The starting design is a nanobody (VHH) modelled against helices of an SCP2 domain-containing protein from an unclassified Mycolicibacterium.

Target: MPAFTEPGELRRYVGAVFEHALADDDLGPKLSGLGIVLRMVTTDPDDQLTVDLTNKVVGTEDTTPNTTMHLSSETANGFWQGKVNIQAAMARRKVKVDGKLAPLMGLLPAARQLFPVYVDVLRGEGRTDLIVD

Starting nanobody: QVQLVESGGGLVQPGGSLRLSCAASGSISKFLRVGWYRQAPGEQRESVASMLSTGFTNYADSVKGRFTISRDNAKNTVALQMNSLKPEDTAVYYCHAKRFKSGSLFDYWGQGTQVTVSS

Predicted starting complex, target first:
Amino acid sequence: MPAFTEPGELRRYVGAVFEHALADDDLGPKLSGLGIVLRMVTTDPDDQLTVDLTNKVVGTEDTTPNTTMHLSSETANGFWQGKVNIQAAMARRKVKVDGKLAPLMGLLPAARQLFPVYVDVLRGEGRTDLIVD
Amino acid sequence: QVQLVESGGGLVQPGGSLRLSCAASGSISKFLRVGWYRQAPGEQRESVASMLSTGFTNYADSVKGRFTISRDNAKNTVALQMNSLKPEDTAVYYCHAKRFKSGSLFDYWGQGTQVTVSS
């Protein structure tokens, strides 16, 4: 069952997570130091979000990414709640990564700290139906 | 540590209005979410209104169209405008904020302000 029902939800939820992460005095410099311009390309529905971690810009569609992730909205929703092992998902072709994989794996410790932020964004958006146990 | 202090509660007749204010000791621009909860005697605390850092608002069904949450980042305040008040709105109202900092989520609560709607 698709997690997101319309385009724009990726940016509203995941985009908000990155905005808070990049504004954090501890996490922001760590993220901006990775040299990543990440594009997340989702399906069900088709959507995308580009985050330039170096320049701390969320939703920069005109910037060329150096790393692209492909996944469904269901997989994205699960990942940001800590319910998806990224290596297992790649092996099962639920996640495909083009570009800088090793630096992207450097994002995982930061992503784990952000799982509660994602859940709280879902609560504030009234999307408690997306919260997985 | 962030401290939240509510003001503006009181006694009002049905159909009246009140404006609650919540002053924060730190910058509210860094809060993930701010909001108002209420608790009537013998009831569980319930969410009334919330606002994400993006400005997206969410309201309890019982107050939609009557209550409006707002914030002023320059003054570090969060407000709740309450119109068309009903006796069932009688409760202690609490300011709430949630902040992500250094890998953790923190919840901050005010001490509460009493709102009584009675003739």

Numbering is sequential along each chain, with no antibody scheme. In CDR1, L32 rests on the target's H20, V117 and D120, and R33 forms a salt bridge with D120. In CDR2, S53 hydrogen-bonds to the target's H20, L52 covers V121, G124 and E125, and F56 also meets E125. In CDR3, K98 pairs with the target's D120, while F100 lies against D24, L27, L114 and V117.

All structures and binding effects here are a model's presumably reasonable guesses, and none is measured. Each step is compared with the parent sequence, meaning the best design so far.

## Step 1: Across the loops

For this binder, R33->K/S50->K/F56->H/G103->Y is predicted to hinder binding badly. The variant has no reliable pose. The swaps alter the partners of the target's D120 and E125 and add bulk near its G124 and Q113, so no single one can be blamed.

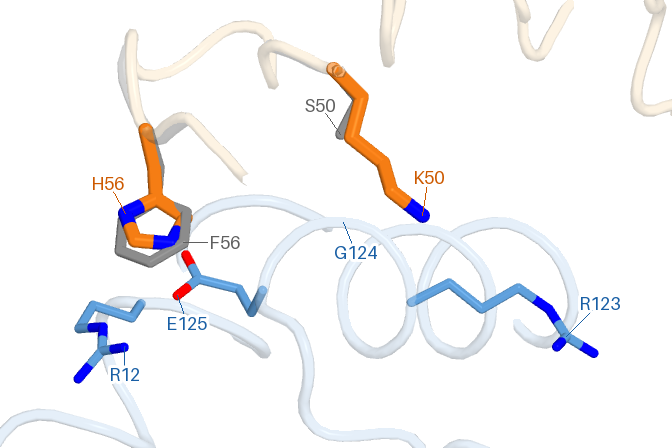
F56->H and S50->K laid onto the earlier pose near target R12, R123, G124 and E125, with old side chains gray, new ones orange and target residues blue. The close-ups each come from a single predicted structure, whose polar contacts are dashed; the text goes by what most predictions agree on, which may be fewer bonds.

## Step 2: Position 98

Following K98->R, predicted binding drops sharply. K98 both leans on the target's D120 and pairs with its charge, whereas the arginine variant cannot be placed with confidence. The charge is unchanged, so the broader guanidinium group may fit this arrangement poorly.

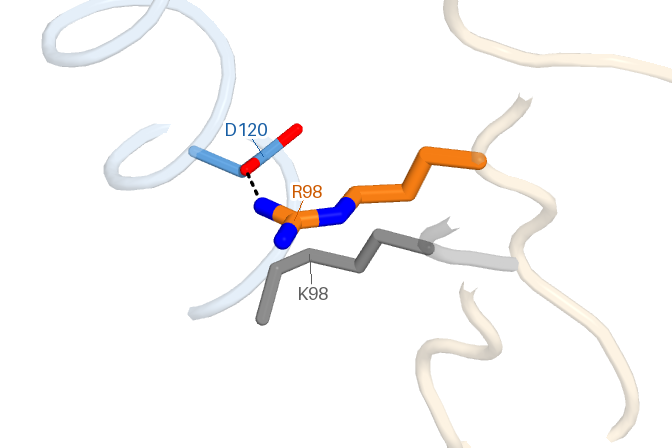
K98->R beside target D120.

## Step 3: Position 100

The predicted effect of F100->G on binding is a reduction. Glycine makes a backbone hydrogen bond to the target's H20 but gives up the ring's contacts with D24, L27, L114 and V117. Leaving that largely hydrophobic patch uncovered probably costs more than the bond returns.

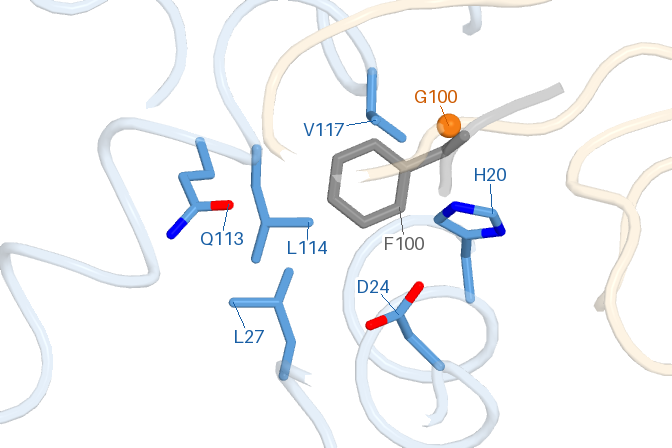
F100->G with target H20, D24, L27, L114 and V117.

## Step 4: Position 33

Should R33->G be adopted, the target is expected to be held far more weakly. Glycine cannot replace the salt bridge to the target's D120, and no convincing pose emerges. This acidic surface seems to need the positive charge.

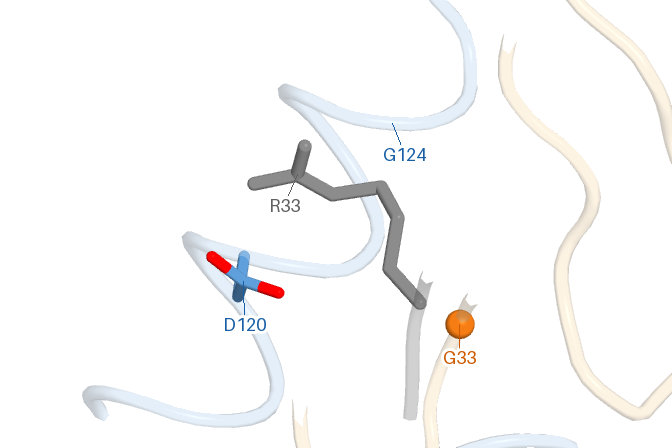
R33->G near target D120 and G124.

## Step 5: Position 53

S53->L renders the binder a weaker one in the prediction. Leucine touches the target's H20 but cannot keep serine's hydrogen bond to it, and the binder's F56 loses contact with E125. A polar side chain may suit this spot better.

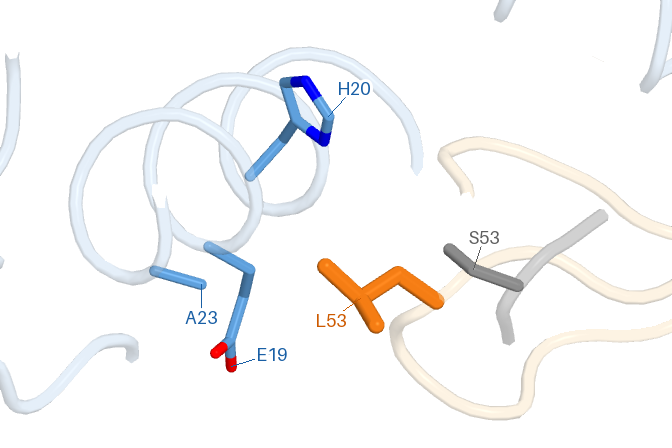
S53->L with target E19, H20 and A23.

## Step 6: Position 53

Relative to the parent sequence, S53->N makes a better predicted binder, and it is carried forward. Asparagine trades the bond to the target's H20 for one to the backbone of A16, and nestles against that residue. Its longer polar reach plausibly explains the gain.

The pose also shifts. The binder's R33 switches its salt bridge from D120 to E125, and L32 picks up the target's V121.

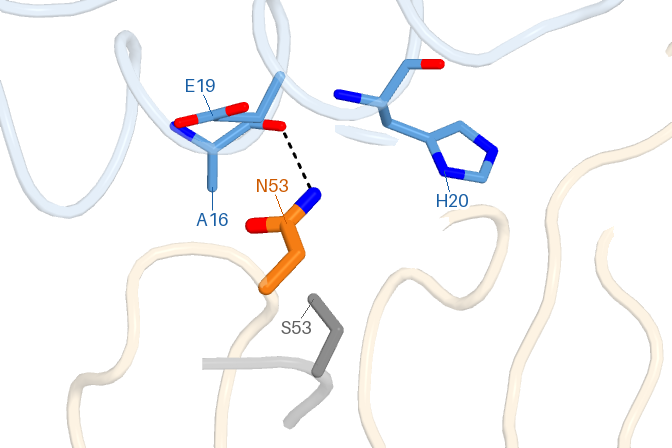
S53->N with target A16, E19 and H20.

## Step 7: Position 54

For this binder, T54->E is expected to hinder binding. Glutamate keeps threonine's contact with the target's A16 and adds a hydrogen bond to H20, but sits close to the negative E19. Repulsion probably drives the accompanying pose shift, which breaks a salt bridge between the binder's K30 and the target's D25.

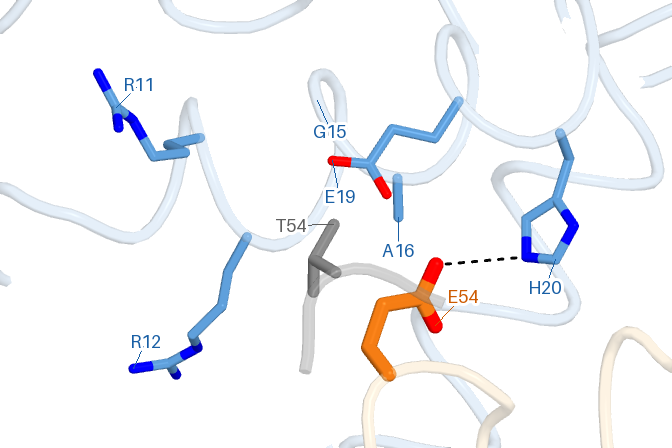
T54->E with target A16, E19 and H20.

## Step 8: Across the loops

Following R33->L/T54->N/F100->D/L105->W, predicted binding is greatly reduced. No dependable pose remains. Removing the partner of the target's E125 and putting an acid where F100 covers V117 both look costly, though neither is tested alone.

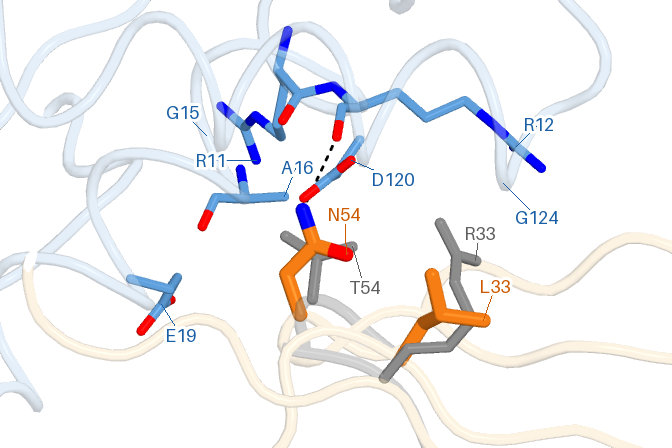
T54->N and R33->L near target A16, E19, D120 and G124.

## Step 9: Positions 29 and 58

The computed effect of S29->R/N58->R on binding is an improvement, and both swaps are kept. Binder residue 29 only grazes the target's A23, before and after. N58 hydrogen-bonds to the target's E125, whereas R58 lies along it and bonds to the backbone of G124 and E125.

That is the helix end, where exposed carbonyls suit arginine, although the target's positive R12 is close. R58 looks the likelier contributor, but this step cannot separate the two.

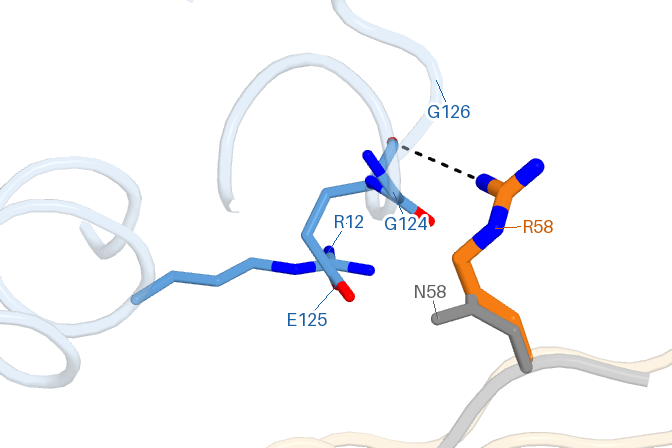
N58->R with target R12, G124, E125 and G126.

## Step 10: Position 102

Should S102->R be adopted, the target is predicted to be held about equally tightly, so the parent sequence stays. Neither side chain makes a lasting contact in the current pose. Extra positive charge apparently does little without a partner in reach.

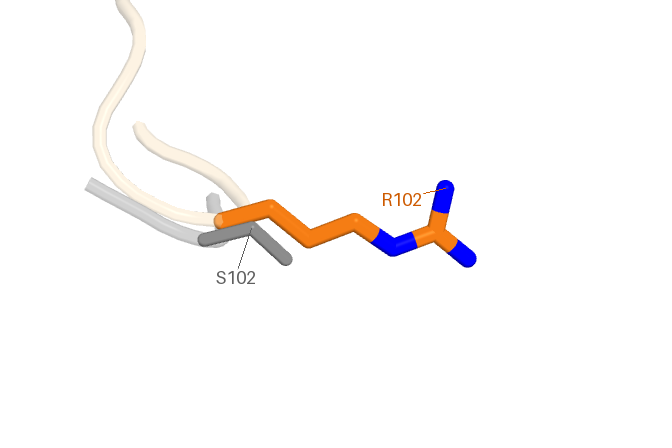
S102->R, with no target residue close enough to draw.

## Step 11: Across the loops

V34->I/F56->N/K98->R/L105->V renders the binder more potent in the prediction, and all four swaps are carried forward. N56 touches the target's R12 as F56 does, and residue 34 stays off the interface. R98 keeps the salt bridge to the target's D120. V105 lets go of D120, while the binder's L32 and F100 move onto it.

No swap can take sole credit. K98->R fares badly alone in step 2, so its effect seems to depend on the pose or its neighbours.

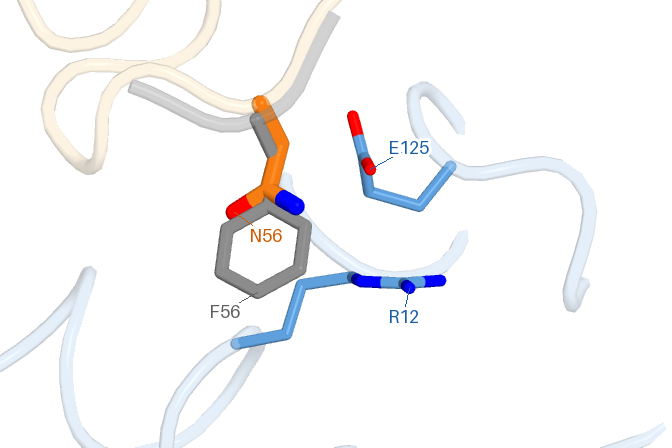
F56->N with target R12 and E125.

## Step 12: CDR1 and CDR2

Relative to the parent sequence, F31->W/R33->K/L52->F/N53->S makes a much poorer predicted binder. The pose shifts, and neither W31 nor K33 holds a steady contact. F52 sits on the target's R123 and G124 instead of leucine's A16, V121 and E125, and S53 returns to H20. Several anchors go together, so the cause is unresolved.

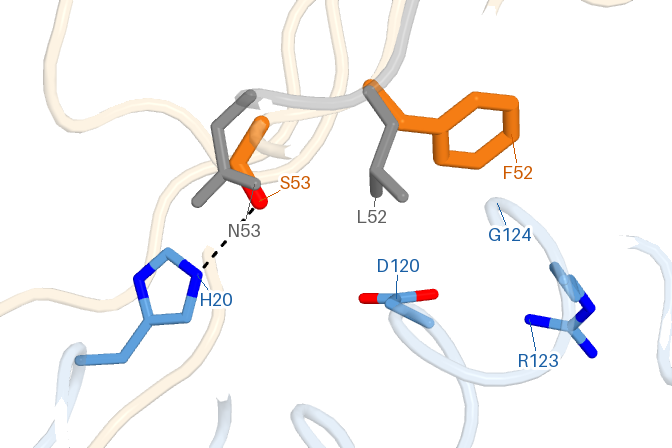
L52->F and N53->S, with the old binder laid onto the new pose, near target H20, D120, R123 and G124.

## Step 13: Positions 53 and 58

For this binder, N53->S/R58->V is predicted to hinder binding severely. Serine bonds to the target's H20 instead of A16, and valine merely brushes G124. The binder's L32 and L52 also leave the target's V121. New bonds from T54 and N56 to the target's E125 apparently cannot make up for these losses.

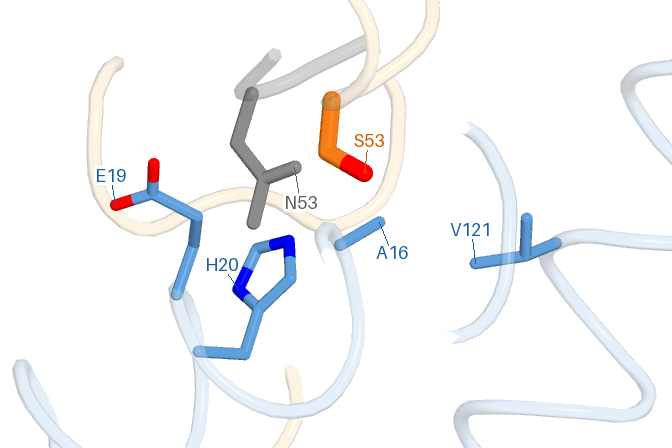
N53->S with target A16, E19, H20 and V121.

## Step 14: Position 33

Following R33->D, computed binding falls steeply. Arginine lies over the target's G124 and pairs with E125, while the aspartate variant finds no trustworthy pose. An acid would face both E125 and D120, and together with step 4 this points to a need for positive charge here.

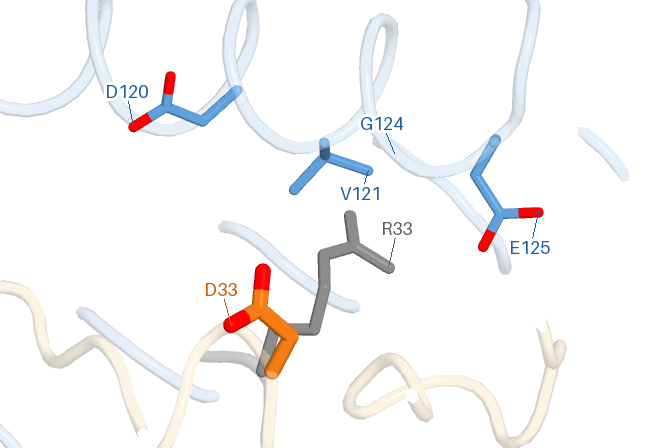
R33->D near target D120, V121, G124 and E125.

## Step 15: Positions 32 and 100

The expected effect of L32->I/F100->K on binding is a large reduction. The model cannot settle on a pose. In the parent sequence, both residues cover the target's V117 and D120, with L32 also reaching V121 and F100 reaching P116. Either the altered branching or a charge on this hydrophobic patch could spoil the fit.

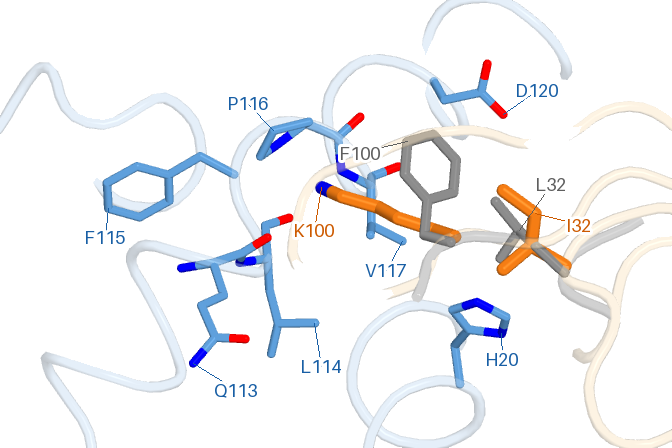
F100->K and L32->I laid onto the earlier pose near target H20, P116, V117 and D120.

## Step 16: Across the loops

Should F31->M/N53->H/N56->Y/F100->M be adopted, the predicted hold on the target is far weaker. The pose is again uncertain. The swaps replace the amide bonded to the target's A16 and the ring over its P116 and V117, and add bulk beside its R12, but their shares are unknown.

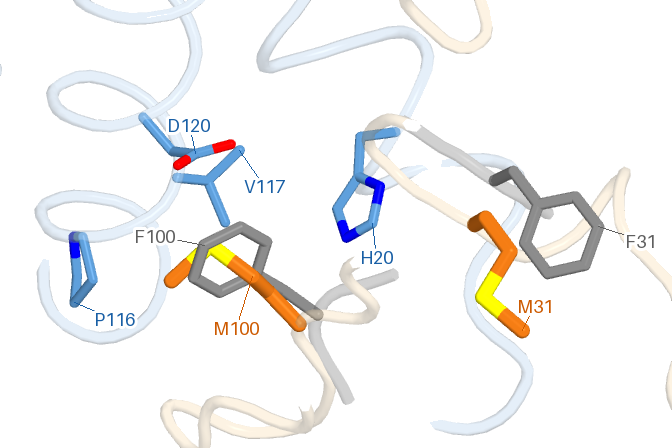
F100->M and F31->M near target H20, P116, V117 and D120.

## Step 17: Position 58

R58->N renders the binder far less potent in the prediction. Asparagine only skims the target's R123 to G126, losing the backbone bonds, and the binder's L52 and N53 no longer rest on the target's A16. Because R29 is still present, this isolates the importance of R58 and supports the reading of step 9.

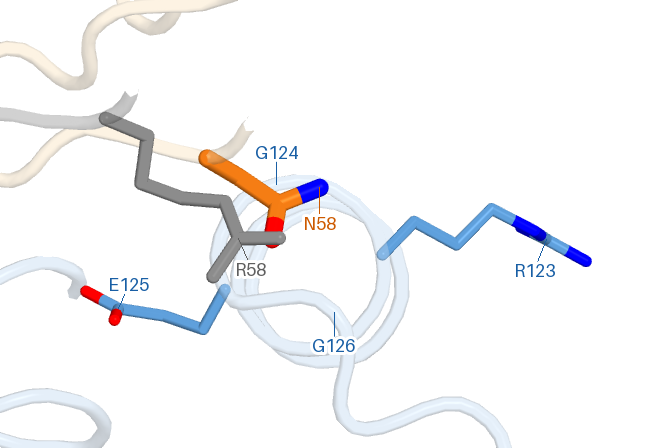
R58->N with target R123, G124, E125 and G126.

## What this target wants

The best design comes from step 11 and carries S29->R/V34->I/S53->N/F56->N/N58->R/K98->R/L105->V. It is predicted to bind far better than the start, with a confidently modelled interface.

Final nanobody: QVQLVESGGGLVQPGGSLRLSCAASGSIRKFLRIGWYRQAPGEQRESVASMLNTGNTRYADSVKGRFTISRDNAKNTVALQMNSLKPEDTAVYYCHARRFKSGSVFDYWGQGTQVTVSS

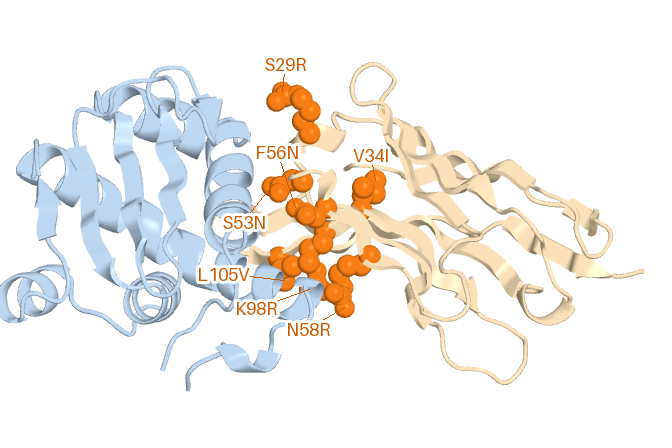
The whole final complex, with the target pale blue, the binder pale orange and the side chains that differ from the start as orange spheres.

The predictions favor positive side chains facing the target's acids. The binder's R33 pairs with E125, R98 with D120, K30 with D25, and K101 with D24 and D26. They also favor arginine at binder position 58, bonded to the backbone of the target's G124 and E125, and asparagine at 53, reaching the backbone of A16.

Among these polar anchors, the binder's L32, L52 and F100 give hydrophobic cover to the target's A16, H20, P116, V117 and V121. Every variant that changes one of them is predicted to bind worse, though only F100 is tested alone.

The predictions argue against acids at binder positions 33 and 54, against replacing R33 or R58 with a short side chain, and against losing the ring at 100. Added charge at 102 brings no clear gain. Even a conservative swap such as K98->R needs judging in the context of the whole design.